Student: The target is an autophagy-related protein from Paramecium. Where does the binder sit?

Tutor: Along an exposed strand, between a largely hydrophobic pocket and a helix bearing tyrosine and lysines. All structures and binding effects here are computed estimates that await experimental confirmation.

Student: Here is the target: MKQTLNFQNTRSFEERKNESDNCKQLYPNDVLVVVEQSSKSKLPKQNFIKFKMPNTMTIMNVLQYIKSKIKLSQYDSINLYCGKTLLRIDQTLKELYQSFRDQDGFLYINYIEMNSFGTQF

And the starting 70-residue minibinder, our incumbent: DEEDDAAGGPFNMNLTGKWTKAQRESQLRFLKEYKAEIAAEKSPKIKASMQKLYEVMLAYYLEQLAKHAQ

Here is the predicted structure of the unmutated complex.
Amino acid sequence: MKQTLNFQNTRSFEERKNESDNCKQLYPNDVLVVVEQSSKSKLPKQNFIKFKMPNTMTIMNVLQYIKSKIKLSQYDSINLYCGKTLLRIDQTLKELYQSFRDQDGFLYINYIEMNSFGTQF
Amino acid sequence: DEEDDAAGGPFNMNLTGKWTKAQRESQLRFLKEYKAEIAAEKSPKIKASMQKLYEVMLAYYLEQLAKHAQ
Repeated sequence: MKQTLNFQNTRSFEERKNESDNCKQLYPNDVLVVVEQSSKSKLPKQNFIKFKMPNTMTIMNVLQYIKSKIKLSQYDSINLYCGKTLLRIDQTLKELYQSFRDQDGFLYINYIEMNSFGTQF
Repeated sequence: DEEDDAAGGPFNMNLTGKWTKAQRESQLRFLKEYKAEIAAEKSPKIKASMQKLYEVMLAYYLEQLAKHAQ
């Protein structure tokens, strides 16, 4: 059934780890990122977004990419989280990977719309 | 078959084979559309940041083409 939109539910740990190890061998200065919609989001359900970026890129760049990928305007407000930690737009993927990387080698980021009750901001 | 792969843009993690014509065209379309978004952006600060992201995406696209040209 097409229930979950999370990357970890689509592949075993070993499959994810093998994919990340292979990618890092080819692209050692990139961070492998999975962006997932928060289960608390009121927006239409979206599949995860799996991608790589140079480790010098910032959360601002991640926001710009995912808004373009899912067709949100650059002015739509969403928040990004690693676990319970709200991310700042000036944080780099290098520092976030060091702090929050999963054992499978991916960095997992969740997003949720700001003011999901108040639709006008 | 690969529902989101052709629409993935240059940060796509498909690292294994030659890109199909459809994949190349989809990535060029993504870049073209993003460039149009930059042109429409009114904030100089946001525009500059979008331009930086565009340049990274373009570099990745060209790198992938070179690797798979064999």

Does the binder swap M13Q improve, impair or maintain binding?

Tutor: It likely impairs it. Binder loop residue M13 fills the pocket formed by target E19, C23, L32, K50, F51, K52 and F106. Glutamine makes no lasting contact and the binder shifts, suggesting that an amide is too polar for burial there.

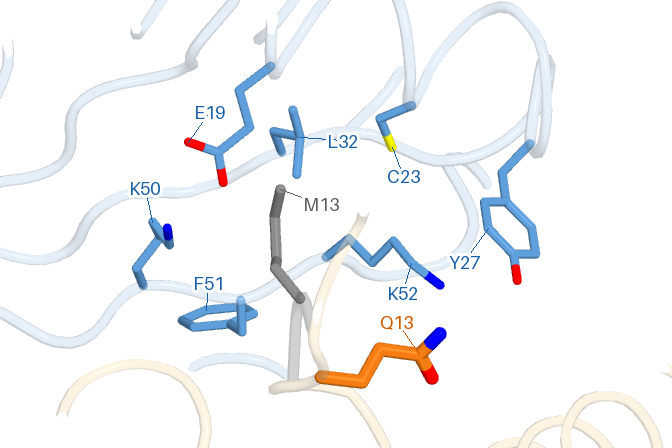
M13Q near target C23, L32 and F51, with the old side chain gray, the new orange and target residues blue. Dashes in these pictures mark polar contacts in a single prediction; the discussion ignores those that don't recur across predictions.

Student: What is the expected effect of A7L, S49A and L53M?

Tutor: Diminished binding is expected. In the binder's third helix, S49 hydrogen-bonds to target Q64 and L53 rests against target Q64 and Y65; the first helix's A7 has a backbone hydrogen bond with target K69. Alanine removes the serine hydroxyl, but the mutant cannot be placed reliably, leaving the cause open.

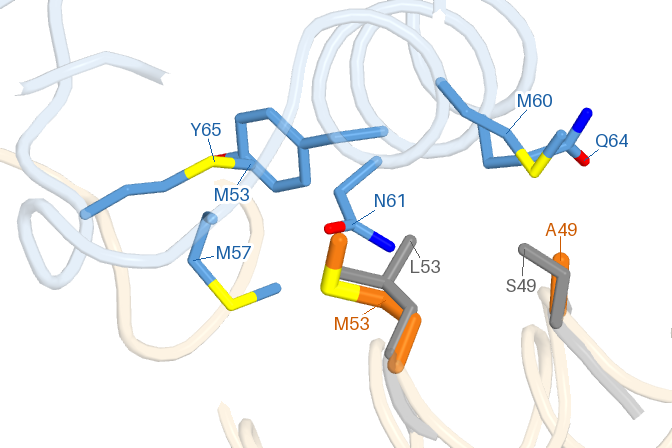
L53M and S49A near target N61, Q64 and Y65.

Student: How would you classify Y34N, E37K and A48K together?

Tutor: As affinity-reducing, by prediction. In the binder's second helix, asparagine loses the tyrosine's packing against target S68, K37 only grazes that serine, and E33 loses its salt bridge to target K71. Binder position 48 stays unengaged. Added positive charge may suit this lysine-rich surface poorly, though no swap is isolated.

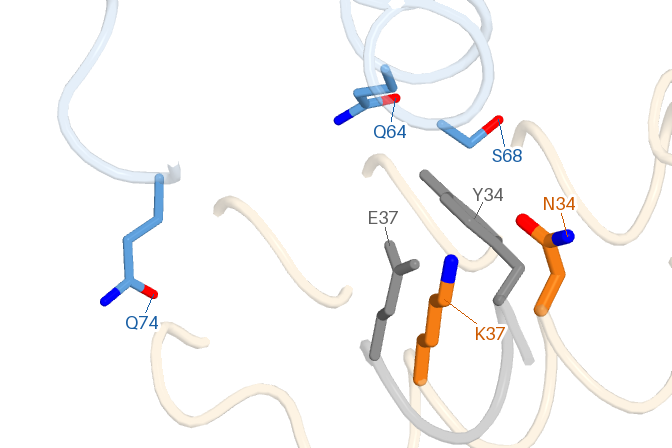
E37K and Y34N near target Q64, S68 and Q74.

Student: Would E41F, M50Y and Y60Q mature affinity?

Tutor: No, predicted affinity erodes sharply. Binder E41 hydrogen-bonds to target Y75, and binder M50 meets target Q74. Binder Y60 hydrogen-bonds to target D30 while lying against target K52 and P54. With all three changed, no dependable binding arrangement emerges.

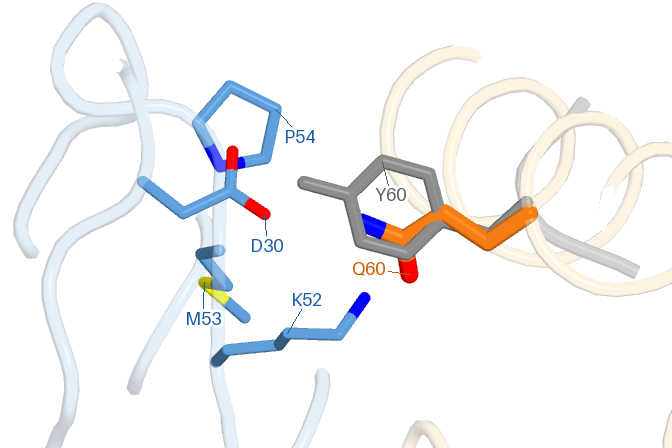
Y60Q overlaid on the incumbent's pose, near target D30, K52 and P54.

Student: What is your estimate for A7L, F30L and E33K?

Tutor: They likely impair binding, and the mutant's placement is uncertain. Binder F30 lies across target Y65, S68 and K69, and leucine offers less surface. E33K turns attraction to target K71 into possible repulsion. Either could matter, as could A7L.

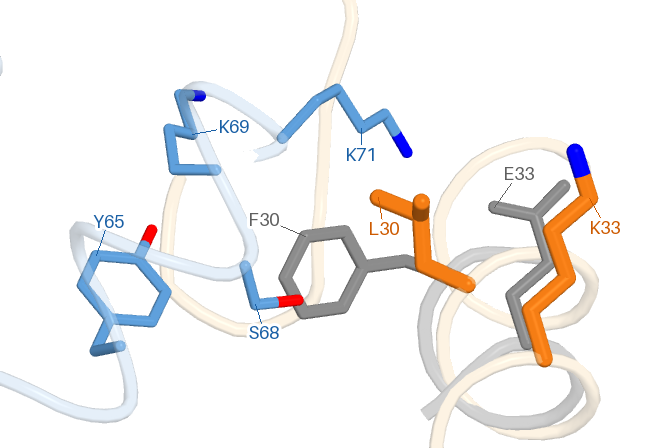
F30L and E33K overlaid on the incumbent's pose, near target Y65 and K71.

Student: Briefly, what should F11E, L53Y and Y60I do?

Tutor: They are expected to diminish binding greatly, leaving no trustworthy pose. Binder F11 nestles against target F51, K52, M53 and Y65, where burying a charge is plausibly costly. The other swaps add bulk beside target Y65 and remove the hydroxyl that reaches target D30, so blame cannot be assigned.

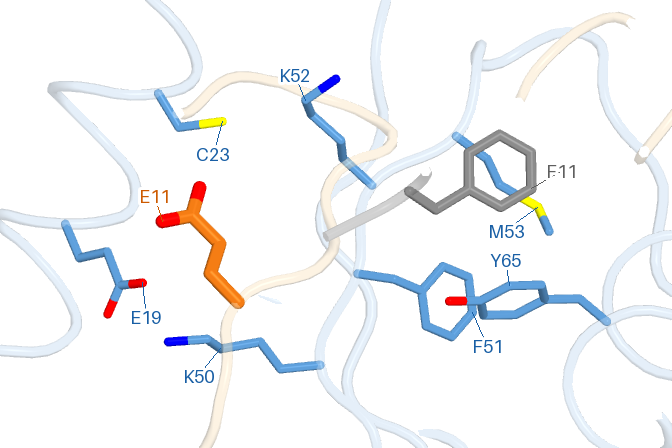
F11E overlaid on the incumbent's pose, near target F51, K52, M53 and Y65.

Student: Is D4F affinity-enhancing, affinity-reducing or neutral?

Tutor: About neutral in the prediction, so the incumbent stays. The first-helix aspartate has no stable partner, and phenylalanine only brushes target K69. Contacts appear with target N61 and M57, while the salt bridge to target K71 and binder Y34's packing disappear, perhaps an even trade.

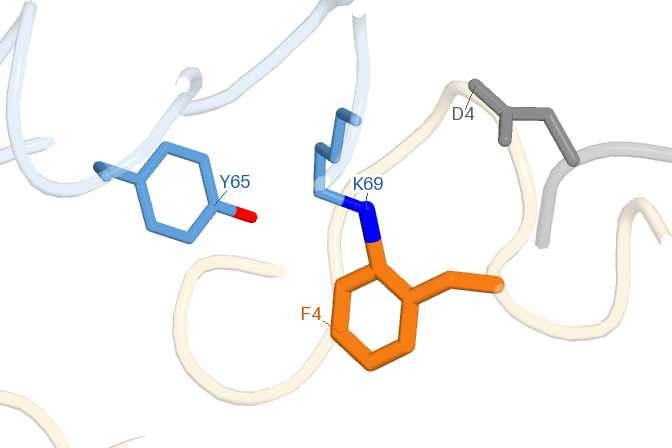
D4F near target Y65 and K69, with the old binder overlaid on the new pose.

Student: Would D4E, E41H and K42Y count as affinity-maturing?

Tutor: No, computed affinity erodes. Of these binder residues only E41, in a loop, engages the target, at Y75. Histidine may not reproduce its hydrogen bond, but without a reliable pose that is conjecture.

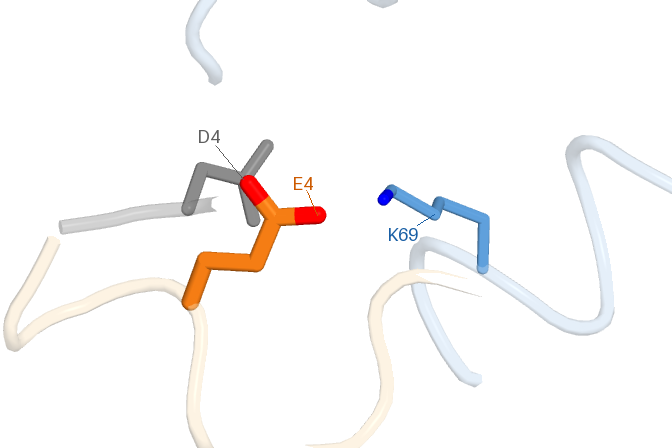
D4E overlaid on the incumbent's pose, near target K69.

Student: Estimate what Q27M does to binding.

Tutor: It likely improves it greatly, and this mutant becomes the incumbent. The second-helix glutamine has no lasting contact, whereas methionine lies against target Y65, plausibly because a flexible, nonpolar chain suits the aromatic ring.

The binder also shifts, rearranging its loop. Its L15 takes over the pocket, its M13 pairs backbones with target K50, and its N12 meets target F48 and I49. Its F11 gives up a backbone bond with target K52 and settles against target K69.

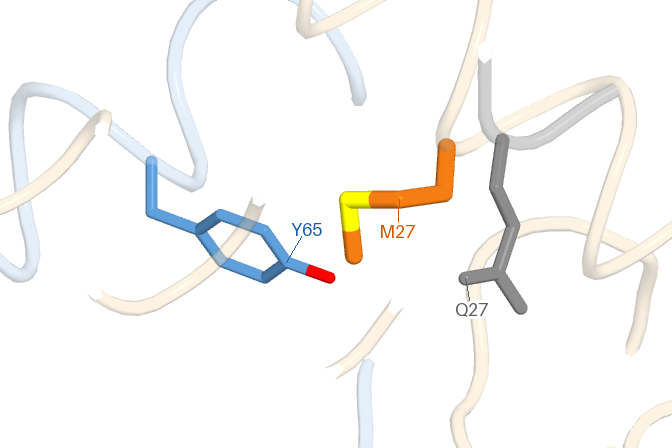
Q27M beside target Y65.

Student: On that incumbent, what is expected of M13V?

Tutor: Greatly diminished binding is expected. Binder M13 touches target F51 and pairs with target K50. Valine contacts target L32, K50, F51 and K52, but the loop slips toward its starting arrangement, losing binder N12's packing. The loop's alignment seems to outweigh one residue's contacts.

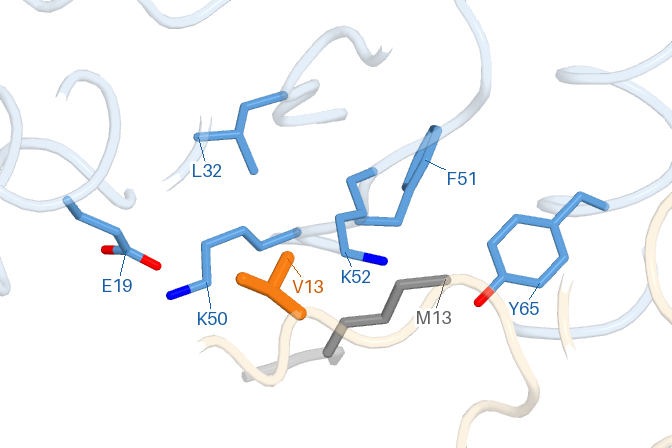
M13V near target L32, K50, F51 and K52.

Student: How does E37Y classify?

Tutor: As strongly affinity-reducing, by prediction. Binder E37 now forms a salt bridge with target K67. Tyrosine has no charge to offer, and no convincing pose remains, suggesting that this pair helps anchor the second helix.

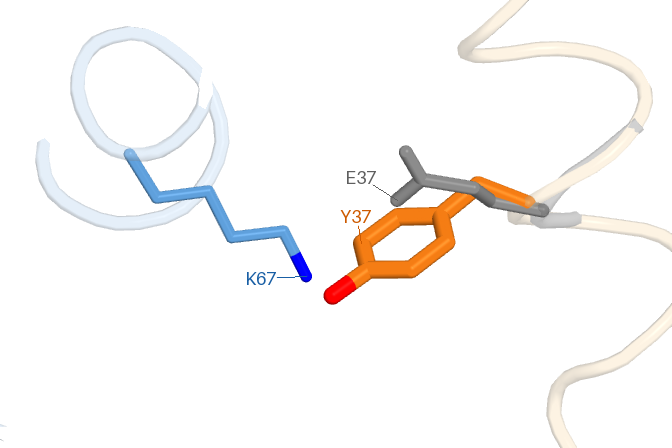
E37Y overlaid on the incumbent's pose, near target K67.

Student: Does G8Y mature affinity?

Tutor: No, modelled affinity falls steeply. Binder G8, in the loop, skims target N47 and F48; tyrosine merely brushes target K69. Binder F11 returns to its earlier backbone pairing, and binder N12 leaves target F48 and I49.

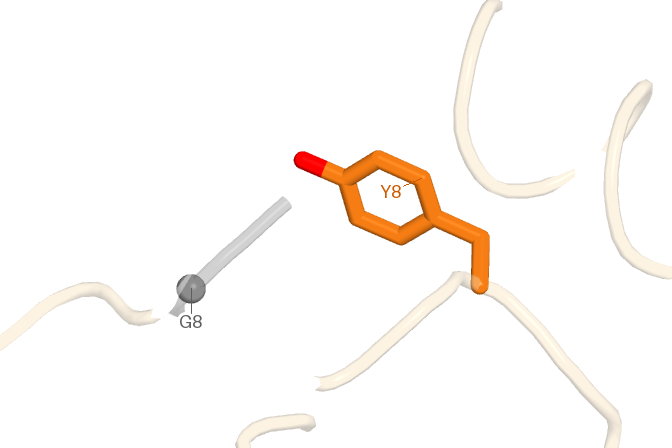
G8Y, with the old binder overlaid on the new pose.

Student: Does G8L improve, impair or maintain binding?

Tutor: It likely impairs it severely. Leucine finds no stable partner, and the same loop contacts vanish. Since aromatic and aliphatic replacements both fare badly, glycine's small size or backbone freedom probably permits the incumbent's loop shape.

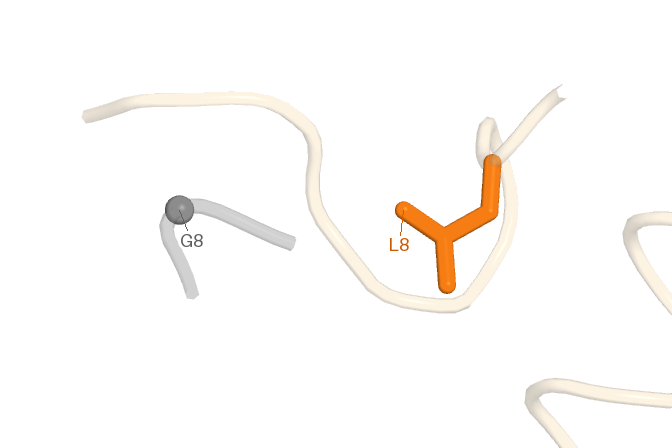
G8L, with the old binder superimposed on the new pose.

Student: What effect should F11W have?

Tutor: It is expected to diminish binding. Binder F11 leans on target K69, whereas tryptophan holds no contact, and neighboring N12 loses its bond to the backbone of target K50. The larger ring may not fit this arrangement.

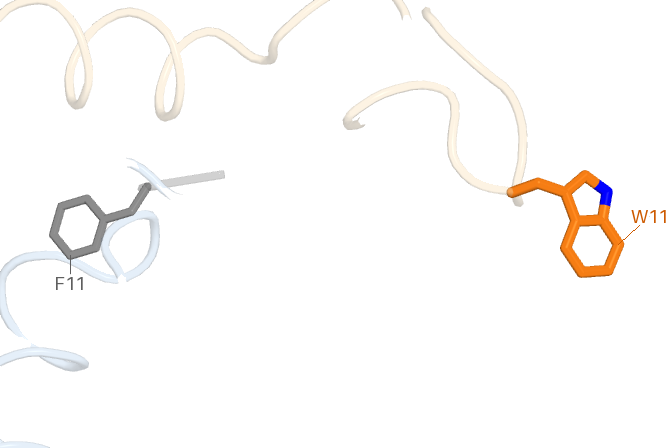
F11W, with the old binder overlaid on the new pose.

Student: Classify A7L, L15Y and E37Y together.

Tutor: Strongly affinity-reducing in the prediction, with no credible pose. Binder A7 has no contact to lose, but L15Y may overfill the pocket, and E37Y removes the bridge to target K67. E37Y is very damaging alone, so this says little about its companions.

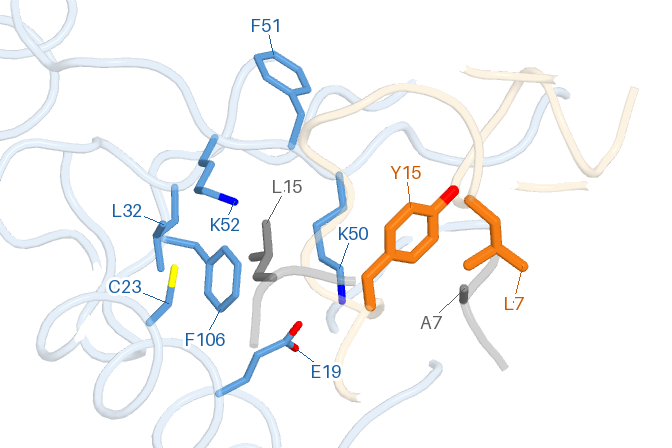
L15Y and A7L overlaid on the incumbent's pose, with target C23, L32, F51 and F106.

Student: Would L15F, Y34S and E63W be affinity-maturing?

Tutor: No, predicted affinity erodes. The binder docks differently, with phenylalanine outside the pocket, against target T58 and D90. Serine loses binder Y34's hydrogen bond to target Q64, and tryptophan loses binder E63's to target Y27. Any of the three could drive the move.

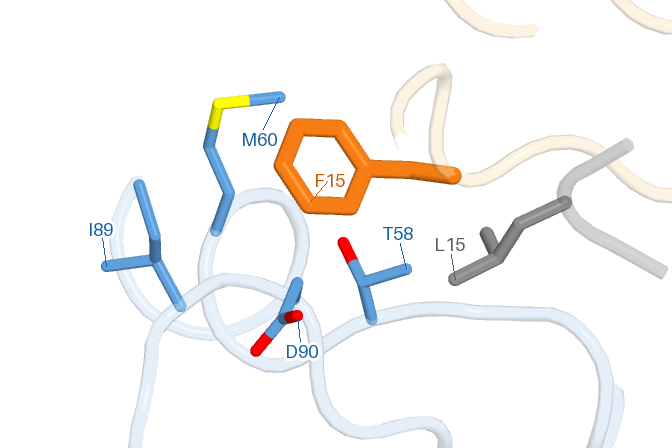
L15F near target T58 and D90, with the old binder overlaid on the new pose.

Student: What is your estimate for F30Q?

Tutor: It likely impairs binding greatly. Binder F30 joins M27 in covering target Y65; glutamine only grazes target K69, and the loop slips too. Nonpolar cover on that tyrosine appears to support the whole arrangement.

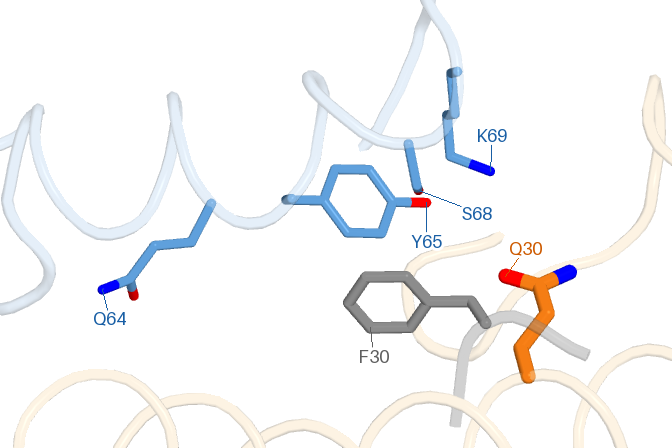
F30Q near target Y65, S68 and K69.

Student: What is the expected effect of L15Q?

Tutor: Weaker binding is expected. Leucine fills the pocket, while glutamine makes no lasting contact, and binder M13 moves back toward target E19 and L32. As with M13Q, the pocket seems to prefer a hydrophobic occupant.

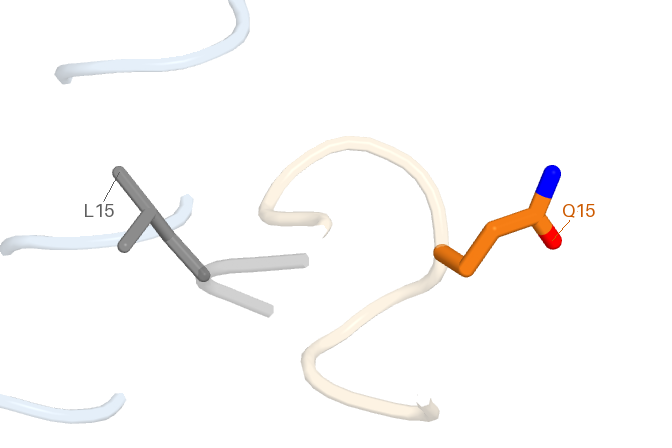
L15Q, with the old binder overlaid on the new pose.

Student: How would you classify S26D, Y34L and H68N?

Tutor: As affinity-enhancing, by prediction, making this the new incumbent. In the binder's second helix, aspartate replaces an unengaged serine and forms a salt bridge with target K69. Leucine gives up the tyrosine's contacts with target Q64, and binder position 68 stays out of contact. Binder F11 gains packing against target I49 and a backbone bond with target K50. The new charge pair is a plausible cause, but no mutant isolates it.

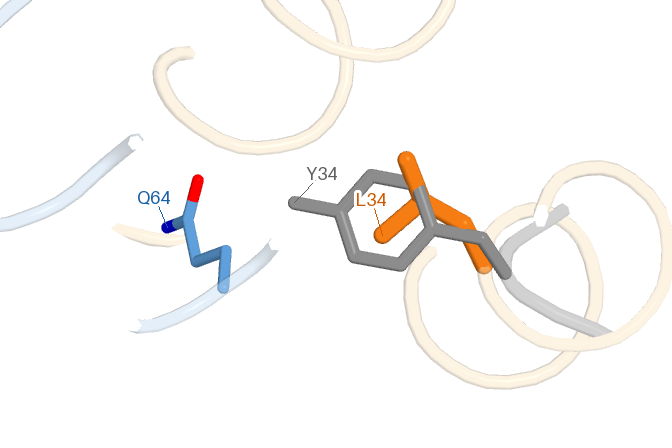
Y34L near target Q64.

Student: Which design is best overall?

Tutor: That one, carrying S26D, Q27M, Y34L and H68N. It is predicted to bind far better than the start, with a confidently modelled interface: DEEDDAAGGPFNMNLTGKWTKAQREDMLRFLKELKAEIAAEKSPKIKASMQKLYEVMLAYYLEQLAKNAQ

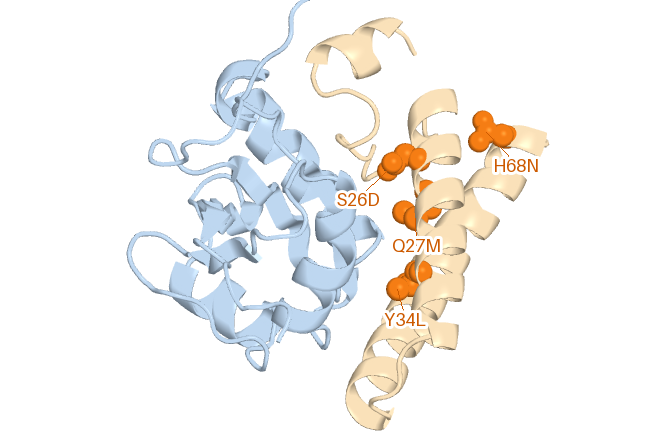
The final complex, with the target pale blue, the binder pale orange and side chains changed from the start as orange spheres.

Student: What does this target want from a binder?

Tutor: The predictions favor a hydrophobic pocket occupant, here binder L15, and nonpolar cover for target Y65 from binder M27 and F30, alongside L53 and M57. They favor a binder loop that keeps G8, with F11 and M13 pairing backbones with target K50. Around this core, acidic binder E37, and possibly D26, complement target K67 and K69, while binder Y60 hydrogen-bonds to target D30, though its contribution is never isolated.

They disfavor glutamine in the pocket or at binder position 30, bulk at binder position 8, tryptophan at 11, valine at 13, and losing the negative charge at 37.